Mutational analysis of a nanobody against a Burkholderiales transcriptional regulator

Target, a transcriptional regulator from Burkholderiales: MKLHTYLSQERGRAAMLARALRVKPPTISEWRRGVKRVPITQCLPIERATGGEVTRADLRDDWRTVWPDYKQKPSKRK

Starting nanobody, numbered sequentially: QVQLVESGGGLVQVGGSLRLSCVVSGSSFSTALVGWYRQAPGKRREMVATIIAAGFTNYAGSVKGRFTISRDNAKKTSYLQMNNVKPEDTGVYYCRLAYYGSYWGQGTQVTVSS

Co-folded model of the target and the binder:
Amino acid sequence: MKLHTYLSQERGRAAMLARALRVKPPTISEWRRGVKRVPITQCLPIERATGGEVTRADLRDDWRTVWPDYKQKPSKRK
Amino acid sequence: QVQLVESGGGLVQVGGSLRLSCVVSGSSFSTALVGWYRQAPGKRREMVATIIAAGFTNYAGSVKGRFTISRDNAKKTSYLQMNNVKPEDTGVYYCRLAYYGSYWGQGTQVTVSS
């Protein structure tokens, strides 16, 4: 799912993600709003911190170029 | 097939303690996000506590300082330690696993009596 959707589902997800990534809360807000692109180096940490609910492919549209050996696992999108 | 089985629910007196367990099979537990949620009669299911693989936690304000979520990756088990329980803690407690999908247990009843 998109980062914005994930962060909206439960109170405290943005704060926990900021702690886990050791970034400031405004950085999470900028990524959530799409004001700044999520850095390549943060994509896998975010994917891991969310249990794969937010994937590298959800975070960057150039994921095929950045991770050419990565195959997006089947999401249970509804 | 991913299966989650909650246990440890029951009757507990106000101010007492109870430990819930969630055993997971059929998934890569060690990299998953685990959560405990509860639903009281007539209310929506709410988040109680979550823990990611790296050990960072998130708690609902109403349980912070009283409840502790933990995980044992070797046993594929999550625990919810409930201390100083209140009548408001009464409800069905569900375990949730997030691992490239969302998986739920059938729930365990917790009833806080005075």

All structures and binding outcomes described here are computational predictions, and none comes from an assay.

Step 1. On a quick computational pass, T31S+I52L+F56L seems to help binding. In the binder's CDR2, L56 keeps the phenylalanine's packing against target R19 and A20 and adds M16, while L52 retains target M16 but loses A49. In CDR1, a faint contact at position 31 moves from target R48 to G51. Binder L33 loses its packing on target T50, and binder N58 its contacts with target R11 and G12. Leucine may fit well around the nonpolar methionine, but no mutation is isolated. The variant becomes the parent sequence.

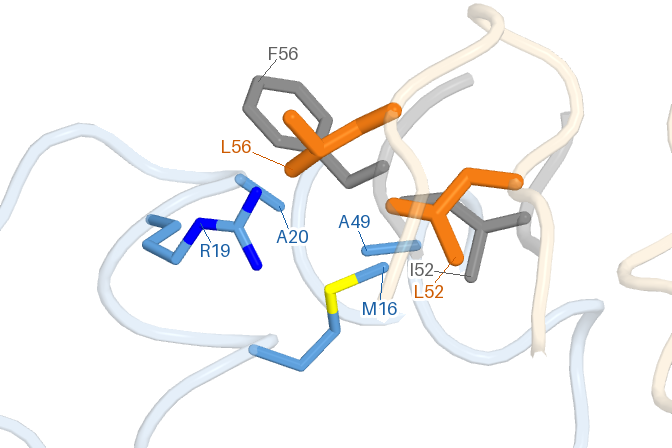
F56L+I52L with target M16, R19, A20 and A49, showing old side chains in gray, new ones in orange and target residues in blue. Here and below, any dashes link polar atoms that lie close in one sampled model; the discussion ignores those that don't recur across predictions.

Step 2. Against the target, L52G+Y99P makes for a much worse predicted binder, with no reliable placement. Glycine removes the side chain that rests against target M16. In CDR3, Y99 forms a backbone hydrogen bond with target G51, which proline, rigid and lacking an amide hydrogen, could disrupt. Either change may be responsible.

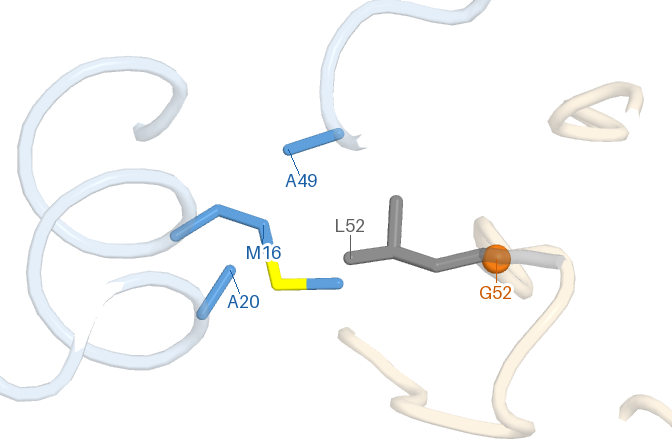
L52G overlaid on the parent pose, with target M16, A20 and A49.

Step 3. According to the structural model, L52I+Y100Q greatly decreases binding and leaves the pose uncertain. In the parent sequence, Y100 of CDR3 hydrogen-bonds to target E47, packs against E47, G52 and T55, and pairs with the G51 backbone. Glutamine lacks the broad aromatic face for such packing. Since I52 already contacts target M16 in the starting design, Y100Q is the likelier cause.

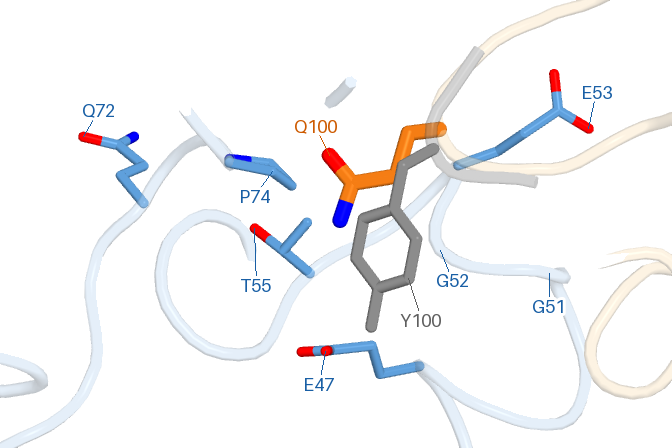
Y100Q overlaid on the parent pose, near target E47, G51, G52 and T55.

Step 4. In the prediction, Y99I+G101N seems to hurt binding badly, and no dependable complex emerges. These mutations flank binder Y100: Y99 bonds to the target G51 backbone, and G101 grazes target E53. A branched isoleucine or the loss of glycine's flexibility could alter the shape of CDR3.

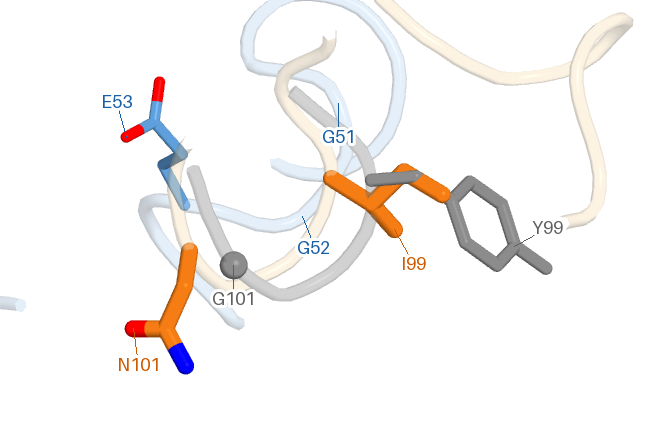
Y99I+G101N overlaid on the parent pose, with target G51, G52 and E53.

Step 5. L33Q+S102R is predicted to make a worse binder. Binder L33 only brushes target Y6, A49 and G51, whereas Q33 hydrogen-bonds to Y6. In CDR3, R102 turns serine's slight contact with target E53 into packing and a salt bridge, and hydrogen-bonds to target Q9, but also approaches target R13. Repulsion between the arginines, or the cost of removing water from polar groups, may outweigh the new bonds.

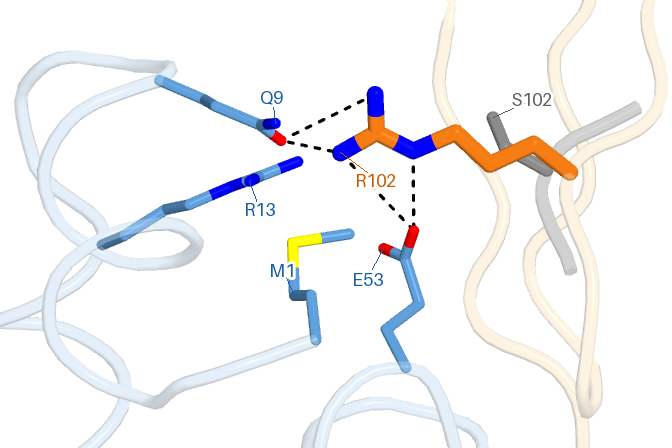
S102R with target M1, Q9, R13 and E53.

Step 6. According to the model, L56I+A98Y+G101R sharply decreases binding. The variant cannot be placed reliably, so any explanation rests on the parent sequence, where L56 lies against target M16, R19 and A20, A98 against target E53, and G101 just within reach of E53. Tyrosine and arginine may crowd this part of CDR3, even though arginine complements the glutamate's charge.

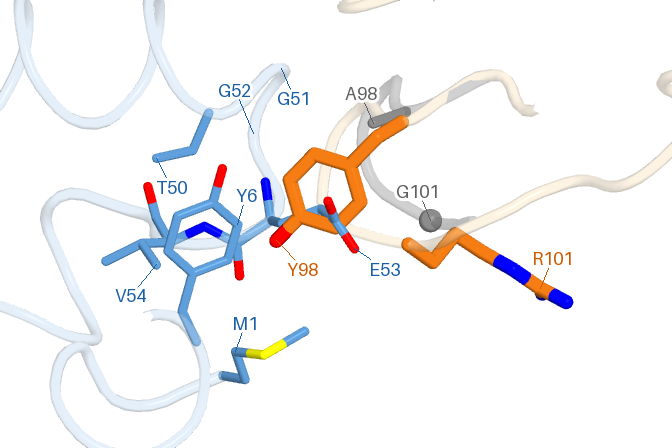
A98Y+G101R overlaid on the parent pose, near target Y6, G51, G52 and E53.

Step 7. A computational pass suggests that S31T+A98W+Y99G hurts binding severely, leaving the pose unresolved. S31T restores the starting residue at a marginal contact with target G51. Tryptophan again puts bulk where binder A98 meets target E53, and glycine at 99 may loosen the backbone that pairs with target G51. The CDR3 mutations are the more plausible causes.

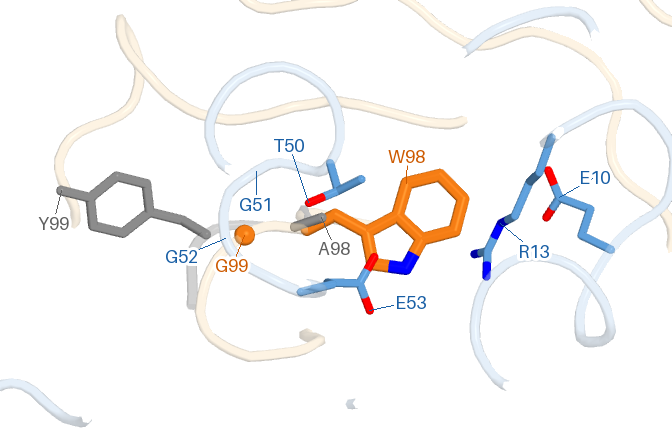
A98W+Y99G overlaid on the parent pose, near target R13, G51, G52 and E53.

Step 8. S31N+T50D+Y99K makes for a far poorer binder in the model, with no trustworthy pose. Binder T50, in CDR2, lightly touches target E10 and M16, so aspartate there could repel the glutamate. Its effect cannot be separated from those at binder positions 31 and 99, both next to target G51.

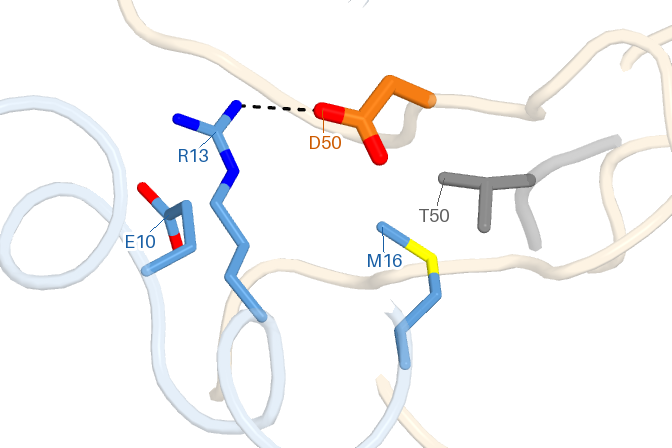
Binder T50D with target E10, R13 and M16.

Step 9. The model indicates that L33M+R96Y+A98Y strongly decreases binding, and it settles on no clear pose. R96Y removes the CDR3 charge that forms a salt bridge with target E53, and A98Y enlarges another neighbor of that glutamate. Binder L33 has only glancing contacts in the parent sequence, so methionine there seems a less likely cause.

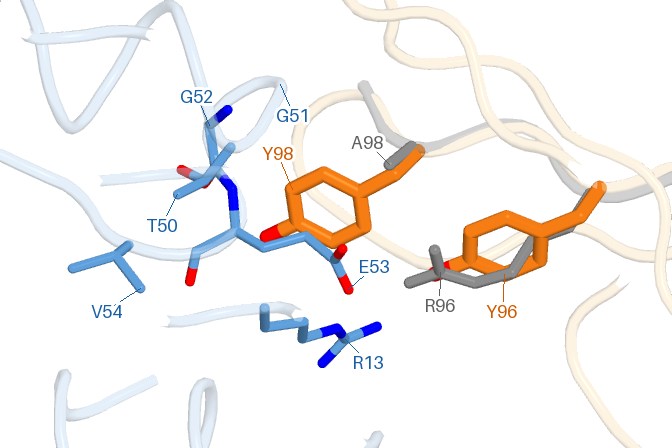
A98Y+R96Y overlaid on the parent pose, near target R13, G52, E53 and V54.

Step 10. Y99G+S102D seems to hurt predicted binding greatly, and the new contacts cannot be assigned. Binder S102 sits at the edge of target E53, where aspartate would bring like charges together. Glycine at 99 may again destabilize the backbone pairing with target G51.

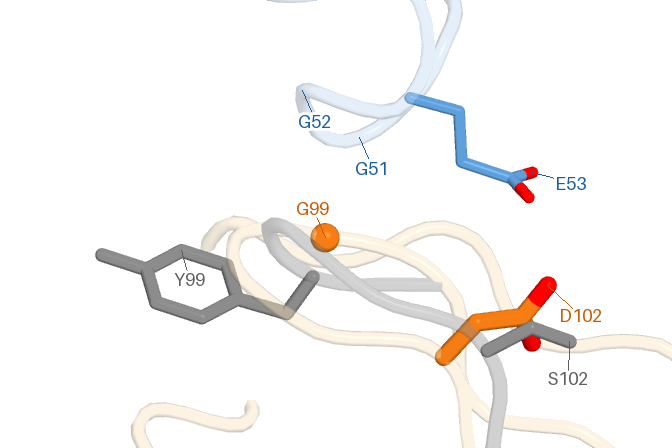
S102D+Y99G overlaid on the parent pose, with target G51, G52 and E53.

Step 11. Against the target, S31D+L33I+Y99D is expected to make a much worse binder. In the parent sequence all three positions border target G51, with Y99 bonded to its backbone, but the variant has no dependable pose. That bond needs no particular side chain, so the contacts do not readily explain the loss. Tyrosine may help to shape the loop, or the added negative charges may be poorly accommodated.

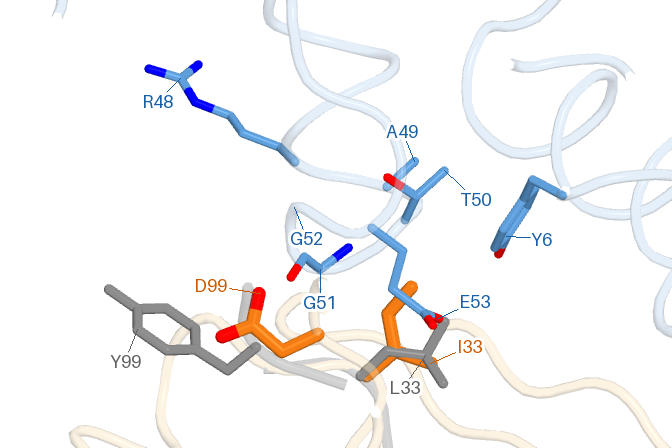
L33I+Y99D overlaid on the parent pose, near target Y6, A49, T50, G51 and E53.

Step 12. According to the structural model, L33I+L52W greatly increases binding. Where L52 packs only against target M16, W52 spans M16, L17, A20 and A49, and its large indole ring plausibly covers this nonpolar helical patch more fully. I33 replaces leucine's glancing contacts with packing against target T50. Binder N58 regains its hydrogen bond to the target R11 backbone and Y100 adds packing against target G51, while binder T57 loses its backbone hydrogen bond to target R19. Neither mutation is tested alone, and both enter the new parent sequence.

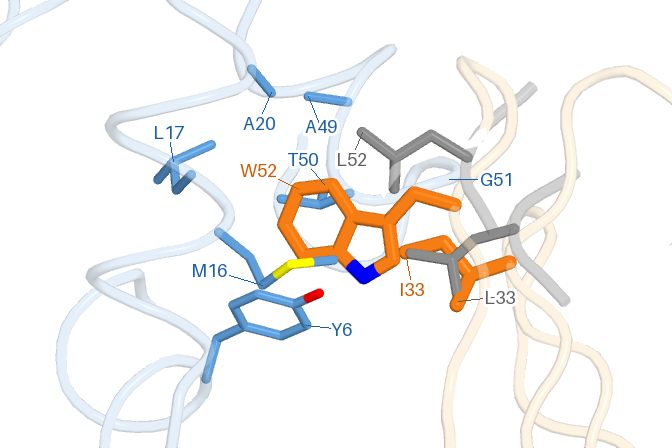
L52W+L33I near target M16, L17, A20, A49 and T50.

Step 13. On a computational pass, T50L+L56R+R96V seems to hurt binding heavily and yields no credible pose. Arginine puts a positive charge where L56 rests against target M16, R19 and A20, inviting repulsion from R19. Valine cannot keep the salt bridge from binder R96 to target E53, and leucine at binder position 50 adds nonpolar bulk beside target E10. Any of these could contribute.

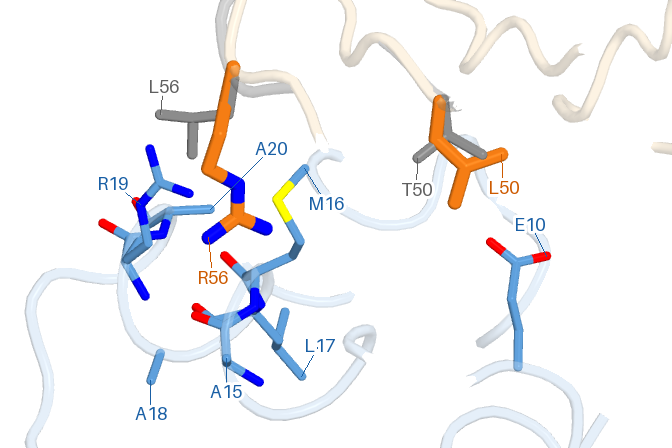
L56R+T50L overlaid on the parent pose, near target E10, M16, R19 and A20.

Step 14. R96N+Y100L makes for a far weaker predicted binder, whose position on the target is uncertain. Asparagine lacks the charge that pairs with target E53, and leucine has no side-chain group to hydrogen-bond with target E47. Moving a positive charge away from target R13 apparently does not compensate.

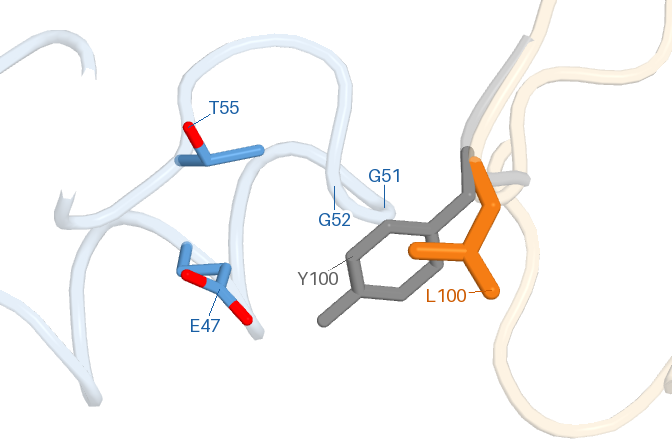
Y100L overlaid on the parent pose, with target E47, G51, G52 and T55.

Step 15. In the model, I33T+T50I markedly decreases binding. Binder T33 gives up isoleucine's packing against target T50 and only skims A49, T50 and G51. Binder I50 trades a faint contact with target E10 for packing against M16, and W52 gains a hydrogen bond and packing with target Y6. However, binder Y37 and Y100 lose packing against target E10 and G51, respectively. The new contacts may come at the expense of the overall fit.

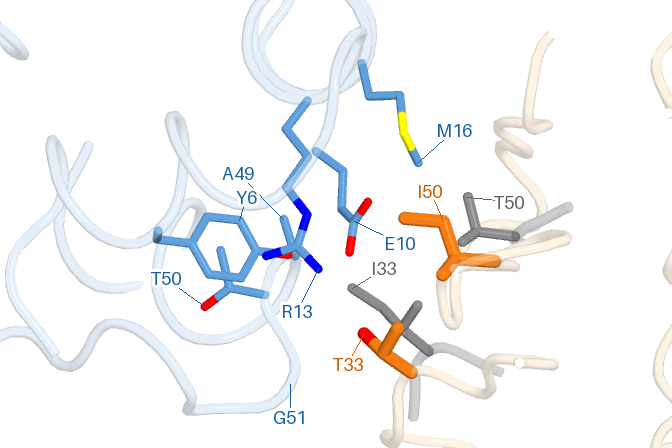
Binder I33T+T50I near target Y6, E10, M16, A49, T50 and G51.

Step 16. T50D+N58F+Y100P seems to hurt computed binding severely, leaving no well-defined complex. Aspartate again lies near target E10. Phenylalanine cannot reproduce the hydrogen bond from binder N58 to the target R11 backbone, even if it could still meet M16. Proline removes the tyrosine that engages target E47 and may distort the backbone pairing with G51. The parent sequence stands.

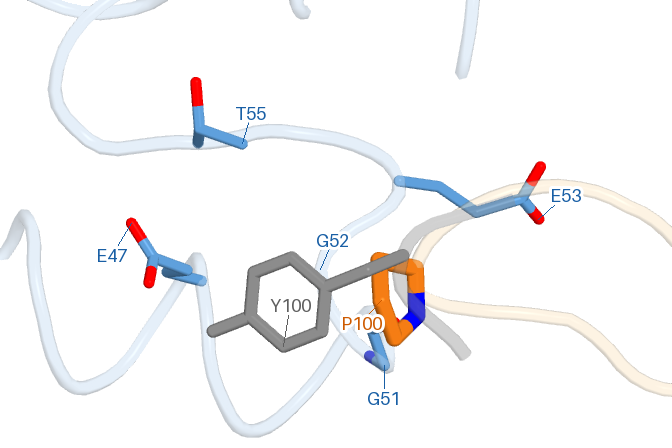
Y100P overlaid on the parent pose, with target E47, G51, G52, E53 and T55.

The best design comes from step 12, carries T31S+L33I+I52W+F56L relative to the start, and is predicted to bind far better, with a confidently modelled interface.

Final sequence: QVQLVESGGGLVQVGGSLRLSCVVSGSSFSSAIVGWYRQAPGKRREMVATIWAAGLTNYAGSVKGRFTISRDNAKKTSYLQMNNVKPEDTGVYYCRLAYYGSYWGQGTQVTVSS

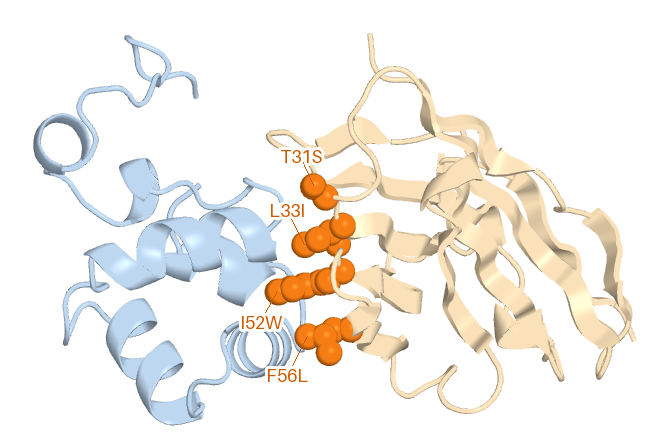
The final complex, with the target in pale blue, the binder in pale orange and side chains that differ from the start as orange spheres.

The predictions favor nonpolar side chains against the target's helices: tryptophan at binder position 52 over M16, L17, A20 and A49, leucine at 56 against M16, R19 and A20, and isoleucine at 33 against target T50. They also favor keeping partners for the target's glutamates, namely framework Y37 and M47 for E10, a positive R96 and a small A98 for E53, and Y100 for E47. Hydrogen bonds to the target backbone, from binder N58 to R11 and from the CDR3 main chain to G51, complete the interface.

The predictions disfavor variants that add bulk at binder position 98, remove the side chain at 52, make position 33 polar, or replace binder T50, R96, Y99, Y100 or G101. Variants that place new acids near target E10 or E53, or new arginines near target R13 or R19, also fare poorly. Because every step combines mutations, these single-position preferences remain inferences.